A phenylalanine on one strand of our target, an unannotated protein from Nocardioides, sits in the middle of the site we are going to explore. Our binder is an antibody Fv. Keep in mind that nothing here is measured: the complexes are predicted, and effects on binding are judged from those models.

The target: MNLSRRTVLGAGATGAAALAVGPAVEAAAAAAARDLYTRRRFTRLRGRKFQLTDGTRSWSVKLTRVTDLTHAARGEQRSFALTFRRATPGPPQGTYTLRRRGFSPTVFFVVPSDRRRRTYEVVVN

The starting binder: VH: EVQLQQSGPELVKPGASVKISCKASGYTSSYYLINWVKQSPEKSLEWIGEMNVKYEIATYNQNFKAKATLTVDQSSSTAYMQLKSLTSEDSAVYYCARRSLKSGGLFPVRLDVWGTGTTVTVSS VL: DIQMTQSPASLSASVGATVTITCRTSENYLNLYAWYQQRQGKSPQLLVYAASILADGVPSRFSGSGSGTQYSLKINSLQSEDVARYYCQHQRGSPWTFGGGTQLEIK

Modelled complex:
Amino acid sequence: MNLSRRTVLGAGATGAAALAVGPAVEAAAAAAARDLYTRRRFTRLRGRKFQLTDGTRSWSVKLTRVTDLTHAARGEQRSFALTFRRATPGPPQGTYTLRRRGFSPTVFFVVPSDRRRRTYEVVVN
Amino acid sequence: EVQLQQSGPELVKPGASVKISCKASGYTSSYYLINWVKQSPEKSLEWIGEMNVKYEIATYNQNFKAKATLTVDQSSSTAYMQLKSLTSEDSAVYYCARRSLKSGGLFPVRLDVWGTGTTVTVSS
Amino acid sequence: DIQMTQSPASLSASVGATVTITCRTSENYLNLYAWYQQRQGKSPQLLVYAASILADGVPSRFSGSGSGTQYSLKINSLQSEDVARYYCQHQRGSPWTFGGGTQLEIK
């Protein structure tokens, strides 16, 4: 295995680390990320407020429901839906980071579930 | 297996409108999102918008809001895109594509099934 | 808007070679990008998503890597059936943006 070509190990924390990442590090990051997407992380946070952010703007949302998907087993840990609500219209659908103090930031694709963009759904499947 | 079958090619005059269909088959879930993508003769790809079939809510690239209208007929599992006020710049191949909601979390964003494509030619 | 720069625009290589296509973005993302292959006369097909995960049925000679502002698609042991146009795409925020594409040929 020859890694000496184009290797940037140790250079610049962000860019070099990203370029030098190998399969084993990618696999570990993917495993840790899967743990972020379990139902249990959310059931105890019903009624709590979070921030959705795209990196430049943030929108406050309240987690109101954690529900089963139609074709999943009841209470399934890796297949479920989250419902969030705002008093005022929020962002268009897209990929956002869900943030809250004491909560590991988690990336979701978030979709308005009404035309006034006051209720949002996240599907984890 | 999920498949997206699009309507056939269109030869139209400037100023006309066209409505492209995208029929979905093989779905095991009623919750899916249909995207529309333009491929120019120069082979560039542009995202037009996405239809949330469950809620019948469309999201548009601002550059296409005046050009395109996305609709869906849930009973026939068919999504539609209407293009209006056609000009030569609208000549392209148009694809529909499904956004997968499979796989939790970190990896929700992908267009995993693409339609057959619809060629639109706007001629004088 | 998010700017994507894909390079090279065209690429010619021999069967068996290793090639790399690179995509750079104007903003940092959380591995929210994909790679697509489009063979002549066909619809695009997903190759890689989430930066490094191969889509079902994609040969292991394809691999994706990168994070932050730079992402790469690597094709090891290039085969004649790999002649195609390749696109990167990001999907953070709206609108979603494709790279300009890379035409791959066998010489």
């Amino acid at each position: 295995m020859n890694l000496s070509r184009r290797t940037v190990l140790g250079a610049g924390a962000t860019g070099a680390a990203a370029l030098a990442v190998g399969p084993a590090v990618e696999a570990a990051a993917a495993a840790a990320a899967r743990d972020l997407y379990t139902r249990r992380r959310f059931t105890r946070l019903r009624g709590r407020k979070f921030q959705l952010t795209d990196g430049t703007r943030s929108w406050s949302v309240k987690l109101t429901r954690v529900t089963d998907l139609t074709h999943a087993a009841r209470g399934e840990q890796r297949s479920f839906a989250l419902t969030f609500r705002r008093a005022t219209p929020g962002p268009p659908q897209g990929t956002y980071t869900l943030r809250r103090r004491g909560f590991s930031p988690t990336v979701f694709f978030v979709v308005p579930s009404d035309r006034r963009r006051r209720t949002y759904e996240v599907v984890v499947n | 297996e999920v498949q997206l079958q699009q309507s056939g090619p269109e030869l139209v005059k400037p100023g006309a409108s066209v409505k492209i269909s995208c029929k979905a088959s093989g779905y095991t879930s009623s919750y899916y999102l249909i995207n529309w993508v333009k491929q120019s003769p120069e082979k560039s790809l542009e995202w037009i918008g996405e239809m949330n079939v469950k809620y019948e809510i469309a999201t548009y690239n601002q550059n296409f809001k005046a050009k395109a209208t996305l609709t869906v007929d849930q009973s026939s599992s068919t999504a539609y895109m209407q293009l209006k006020s056609l000009t030569s710049e609208d000549s392209a191949v148009y694809y529909c594509a499904r956004r997968s909601l499979k796989s939790g979390g970190l990896f929700p964003v992908r267009l995993d099934v693409w339609g057959t494509g619809t060629t639109v030619t706007v001629s004088s | 808007d998010i700017q994507m720069t894909q390079s090279p625009a065209s690429l010619s290589a021999s069967v068996g070679a290793t090639v790399t296509i690179t995509c750079r973005t104007s903003e940092n993302y959380l591995n929210l990008y994909a790679w697509y292959q489009q063979r002549q006369g066909k619809s695009p097909q997903l190759l890689v998503y989430a930066a490094s995960i191969l889509a079902d049925g994609v040969p292991s000679r394809f691999s994706g890597s990168g994070s932050g502002t730079q992402y790469s698609l690597k094709i090891n042991s290039l085969q004649s059936e790999d002649v195609a146009r390749y696109y990167c795409q990001h999907q953070r925020g709206s609108p979603w943006t494709f790279g300009g594409g890379t035409q791959l040929e066998i010489k």

Numbering runs sequentially along each chain. H: and L: mark the binder's heavy and light chains, and residues without a prefix belong to the target.

That phenylalanine is Phe109, and H:Leu33, H:Arg99, H:Leu101 and H:Pro108 start out gathered around it. To one side, CDR-H2 lies along Ser113 to Arg115, with H:Lys54 forming a salt bridge to Glu121. The light chain meets Thr95 and Val107. Each variant is built on the best design so far, the incumbent, and compared with it.

We begin with H:Tyr55Lys, H:Leu106Met and L:Leu30Thr. In CDR-H2, H:Tyr55 lies against Ser113 and hydrogen-bonds to Glu121. H:Leu106, in CDR-H3, rests on Ala33 and Tyr37, while L:Leu30, in CDR-L1, grazes Thr97. The predicted effect on binding is a large reduction. The complex cannot be modelled reliably, so losing the tyrosine's ring and hydrogen bond is only one possible cause.

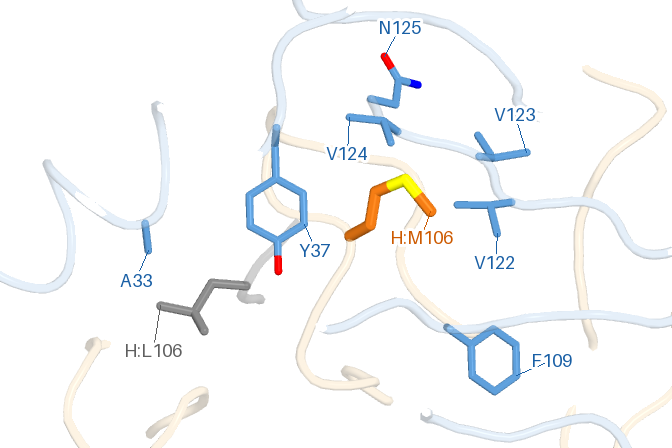
H:Leu106Met near Ala33 and Tyr37, with the variant laid onto the earlier pose, the old side chain gray, the new one orange and target residues blue. Here and below, any dashes link polar atoms that lie close in one sampled model; the text counts only contacts that most of the models share.

Now take H:Gly104Asn, H:Gly105Leu and H:Leu106Glu, all in CDR-H3. The glycines brush Val124 and its surroundings, and the leucine lies on Ala33 and Tyr37. Applied to the incumbent, this set is predicted to be roughly binding-neutral. Neither H:Leu105 nor H:Glu106 finds a stable partner, but H:Asn104 meets Tyr37 and Val124 and pairs its backbone with Asn125, and H:Phe107 reaches Phe108 and Phe109. Gains and losses may simply cancel.

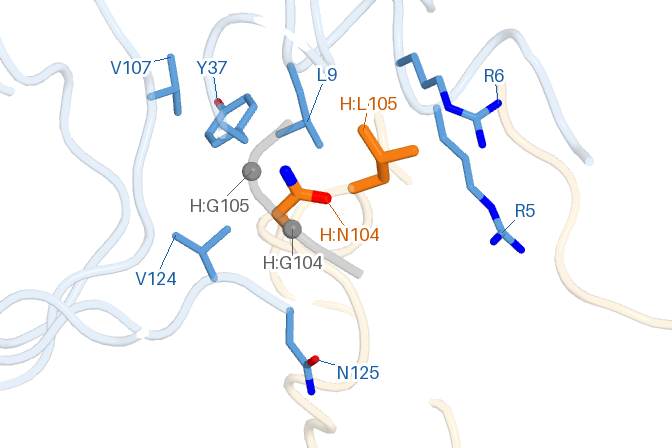
H:Gly104Asn and H:Gly105Leu near Tyr37, Val124 and Asn125.

Next come H:Tyr31Ser, H:Arg99Leu and L:Arg92Leu. H:Tyr31, in CDR-H1, hydrogen-bonds to Glu121 and covers Val123; H:Arg99 leans on Phe109, and L:Arg92, in CDR-L3, on Asp54. With these substitutions present, the binder's predicted hold stays about the same. The serine loses contact and L:Leu92 only skims Asp54, but H:Leu99 still meets Phe109, suggesting that a hydrocarbon surface suffices there. New packing of H:Thr59 on Pro92 may compensate for the losses.

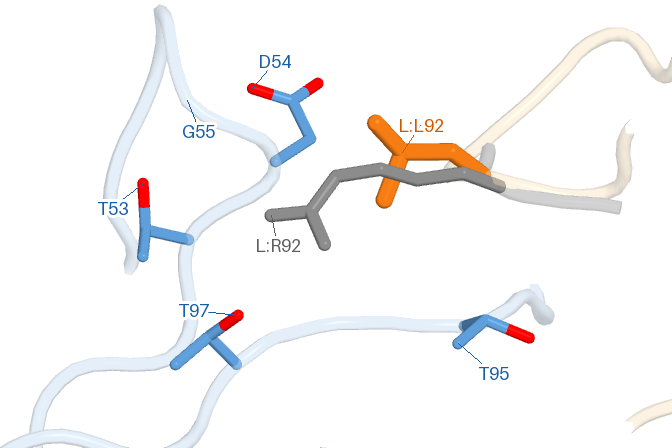
L:Arg92Leu near Asp54 and Thr95.

Consider H:Ser103Asn, where the CDR-H3 serine lightly touches Asn125, the target's terminal residue. The prediction is that it strengthens binding, and this variant becomes the incumbent. The pose moves, yet the asparagine makes the same faint contact. An amide offers more ways to hydrogen-bond, but the contacts do not explain the gain.

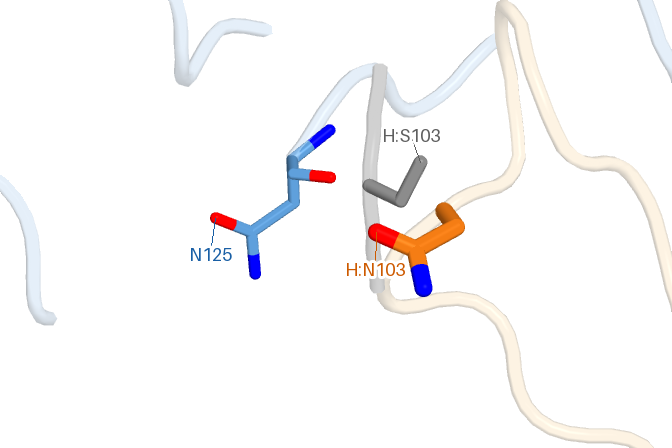
H:Ser103Asn beside Asn125.

We then combine H:Gly104Val, L:Asn28Leu and L:Gln91Tyr. The glycine grazes Val123, L:Asn28 in CDR-L1 has no regular partner, and L:Gln91 in CDR-L3 makes a backbone hydrogen bond with Thr95. Predicted affinity is greatly improved, and all three are carried forward. The new side chains themselves touch little: H:Val104 brushes Asn125, L:Tyr91 brushes Thr95, and L:Leu28 stays clear. As the binder resettles, however, H:Thr28 bonds to His71, while H:Tyr31 lies on Leu69 and bonds to the Thr70 backbone. Engaging that loop probably helps, though we cannot credit any one substitution.

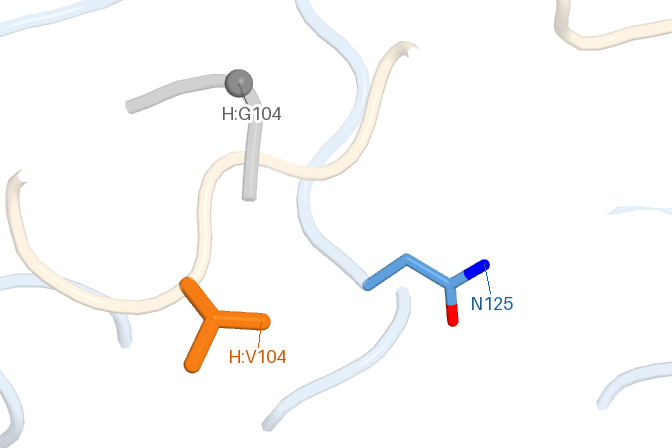
H:Gly104Val beside Asn125, with the old binder laid onto the new pose.

With L:Tyr29Ile, we change a CDR-L1 residue that has no lasting contact with the target. The computed result is a loss of binding relative to the incumbent. Isoleucine makes no contact either, but the pose shifts and the hydrogen bonding between L:Arg92 and Thr95 disappears. The tyrosine may support the neighboring loop from behind.

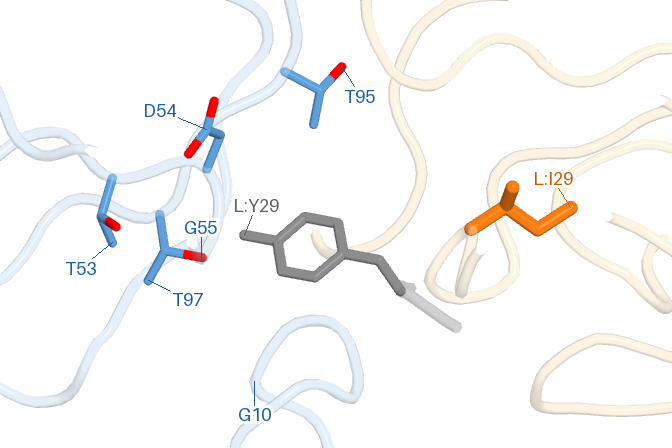
L:Tyr29Ile, with Asp54, Thr95 and Thr97.

Now pair H:Ile57Tyr with H:Leu106Tyr. H:Ile57, in CDR-H2, lies along Ser113, Asp114 and Arg115, and H:Leu106 currently rests on Val107. The effect on predicted binding is a steep reduction. No dependable pose emerges. Either ring could be too bulky, and we cannot tell which matters.

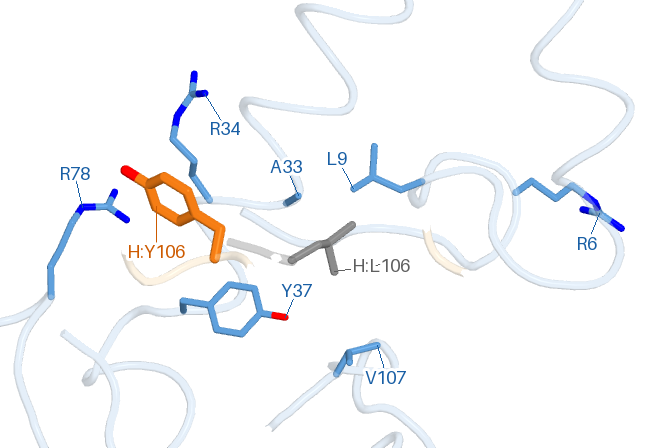
H:Leu106Tyr, with Ala33, Tyr37 and Val107.

What about H:Ile57Leu alone, against that same Ser113 to Arg115 stretch? Applied to the incumbent, it comes out about neutral for predicted binding. Leucine keeps the same partners, although the hydrogen bonds from H:Thr28 to His71 and H:Glu56 to Arg115 lapse. An aliphatic side chain of this size appears sufficient, and the isoleucine stays.

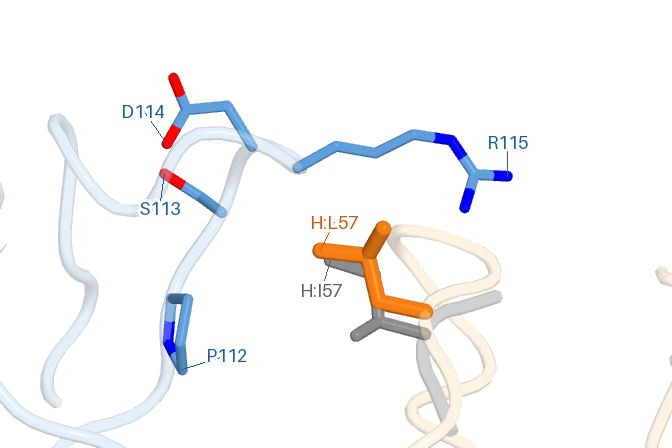
H:Ile57Leu beside Ser113, Asp114 and Arg115.

We turn to L:Asn31Thr in CDR-L1 and L:Ser94Thr in CDR-L3, where the original residues just reach Gly10 and Gln93, respectively. With both present, the binder's hold is expected to loosen sharply. Neither threonine keeps a contact. Farther away, H:Tyr31 leaves Leu69 and Thr70, and H:Leu101 leaves Phe109. Perhaps branching near the backbone alters the loops enough to tilt the binder.

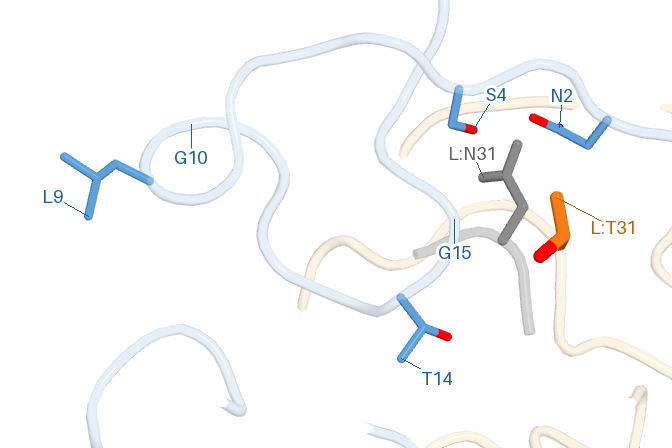
L:Asn31Thr near Leu9 and Gly10.

H:Ile57Leu returns alongside H:Leu106Phe and L:Leu30Ile. The isoleucine lines Ser113 to Arg115, and both original leucines sit against Val107. The expectation from the model is much weaker binding. H:Leu57 slides toward Pro112, H:Phe106 moves to Ala29 and Ala30, L:Ile30 disengages, and hydrogen bonds to Thr70, His71 and Arg115 go. Since H:Ile57Leu alone is tolerated, suspicion falls on the substitutions that uncover Val107.

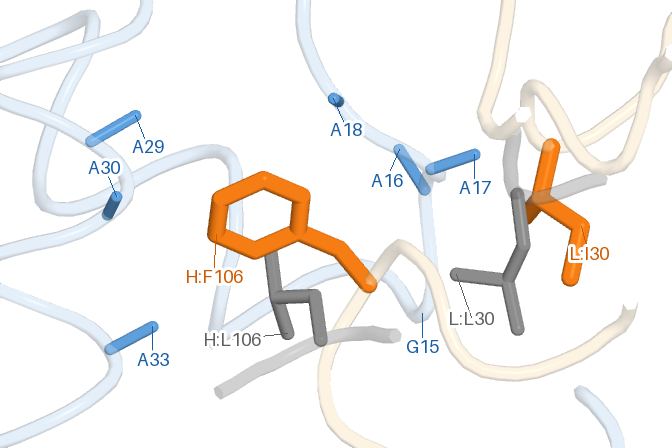
H:Leu106Phe and L:Leu30Ile, with Ala29, Ala30 and Ala33.

Take H:Gly105Pro together with L:Arg92Lys. The glycine skims Tyr37 and Val107, and the arginine pairs its backbone with Thr95. Predicted affinity is improved, giving us a new incumbent. Proline settles against Ala33, Arg34 and Tyr37, and lysine preserves the bonding to Thr95. H:Asn103 gains a backbone pairing with Val123, while H:Thr28 releases His71. Proline plausibly adds packing and stiffens the loop, but its effect is not isolated.

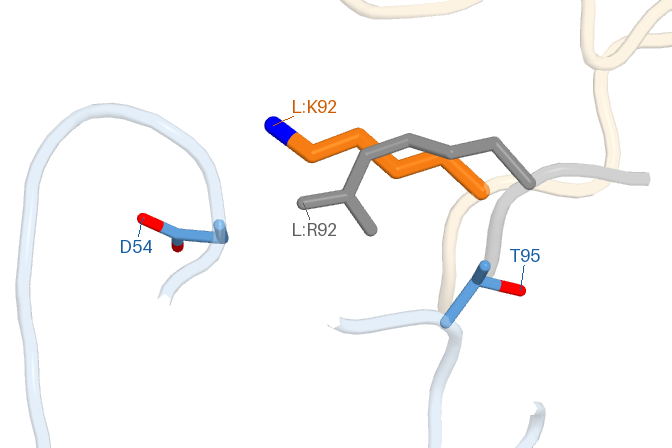
L:Arg92Lys near Asp54 and Thr95.

Here are H:Leu101Phe, H:Val104Gly and L:Leu30Asp. H:Leu101 covers Phe109 and Val111, H:Val104 brushes Tyr37 and Asn125, and L:Leu30 rests on Val107. For binding, the computed result is a large loss. The phenylalanine extends to Val123 and the glycine still grazes Tyr37, but the aspartate abandons Val107 for faint contact with Thr14 and Gly15. H:Tyr31 also loses Thr70, and L:Leu32 loses Thr95. A charge is a poor match for valine, though crowding or a looser CDR-H3 could contribute.

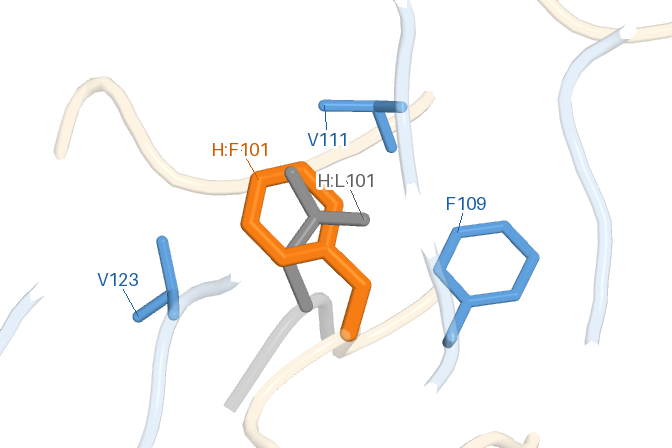
H:Leu101Phe beside Phe109, Val111 and Val123.

Now look at H:Leu33Phe, where the CDR-H1 leucine sits directly on Phe109. Its predicted effect on binding is a large reduction. The new ring meets Val111 instead, H:Leu101 comes off Phe109, and H:Tyr31 stops bonding to Thr70. You might hope for aromatic stacking, but the space seems to fit leucine better.

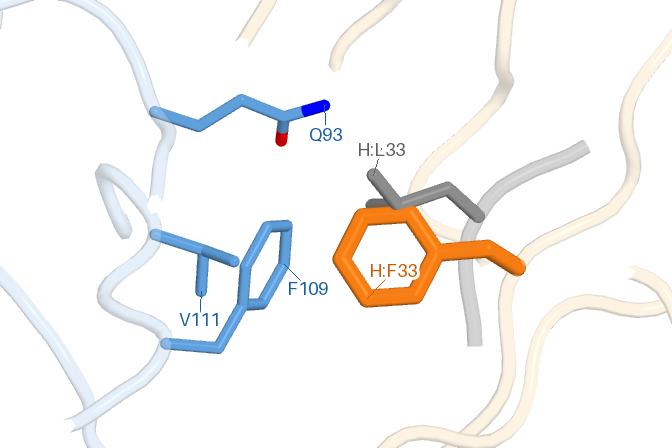
H:Leu33Phe near Phe109 and Val111.

In CDR-L1, consider L:Leu28Tyr, L:Leu30Asn and L:Asn31Val. L:Leu28 is clear of the target, L:Leu30 covers Val107, and L:Asn31 grazes Leu19. Applied to the incumbent, the set is predicted to disfavor binding. None of the new residues holds a contact, and L:Trp96 leaves Phe109 as H:Asn103 moves onto it. Losing the hydrophobic partner for Val107 is a plausible cause.

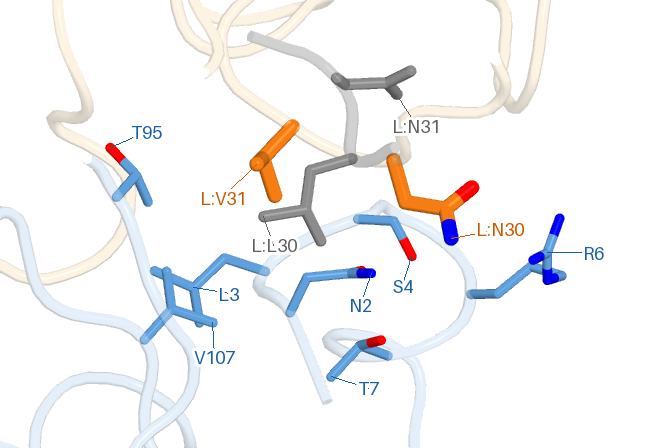
L:Leu30Asn and L:Asn31Val, with Thr95 and Val107.

The best design overall therefore carries H:Ser103Asn, H:Gly104Val, H:Gly105Pro, L:Asn28Leu, L:Gln91Tyr and L:Arg92Lys. It is predicted to bind far better than the start, with a confidently modelled interface.

Its sequence: VH: EVQLQQSGPELVKPGASVKISCKASGYTSSYYLINWVKQSPEKSLEWIGEMNVKYEIATYNQNFKAKATLTVDQSSSTAYMQLKSLTSEDSAVYYCARRSLKNVPLFPVRLDVWGTGTTVTVSS VL: DIQMTQSPASLSASVGATVTITCRTSELYLNLYAWYQQRQGKSPQLLVYAASILADGVPSRFSGSGSGTQYSLKINSLQSEDVARYYCQHYKGSPWTFGGGTQLEIK

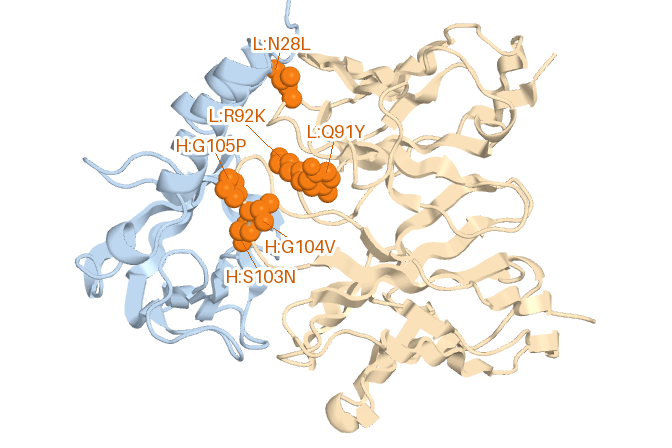
The whole final complex, with the target pale blue, the binder pale orange and side chains that differ from the start as orange spheres.

So what does this target want? The predictions favor close hydrophobic packing around Phe109, supplied by H:Leu33, H:Leu101, H:Val109, L:Trp96 and H:Arg99. They favor a short polar side chain at H:Asn103, which ends up bonding to Phe109, Val123 and Asn125, and nonpolar H:Pro105 and H:Leu106 against the helix around Ala33. At the edges, the favored design has H:Tyr31 bonding to Thr70, H:Lys54 and H:Tyr55 meeting Glu121, an aliphatic residue at H:57, L:Leu30 on Val107, and the L:Lys92 backbone paired with Thr95.

The clearest things to avoid are phenylalanine at H:33 and isoleucine at L:29, each unfavorable on its own. Be wary, too, of aromatic rings at H:106 and of replacing L:Leu30 or L:Asn31: all such variants are predicted to bind less well, though always with other substitutions present.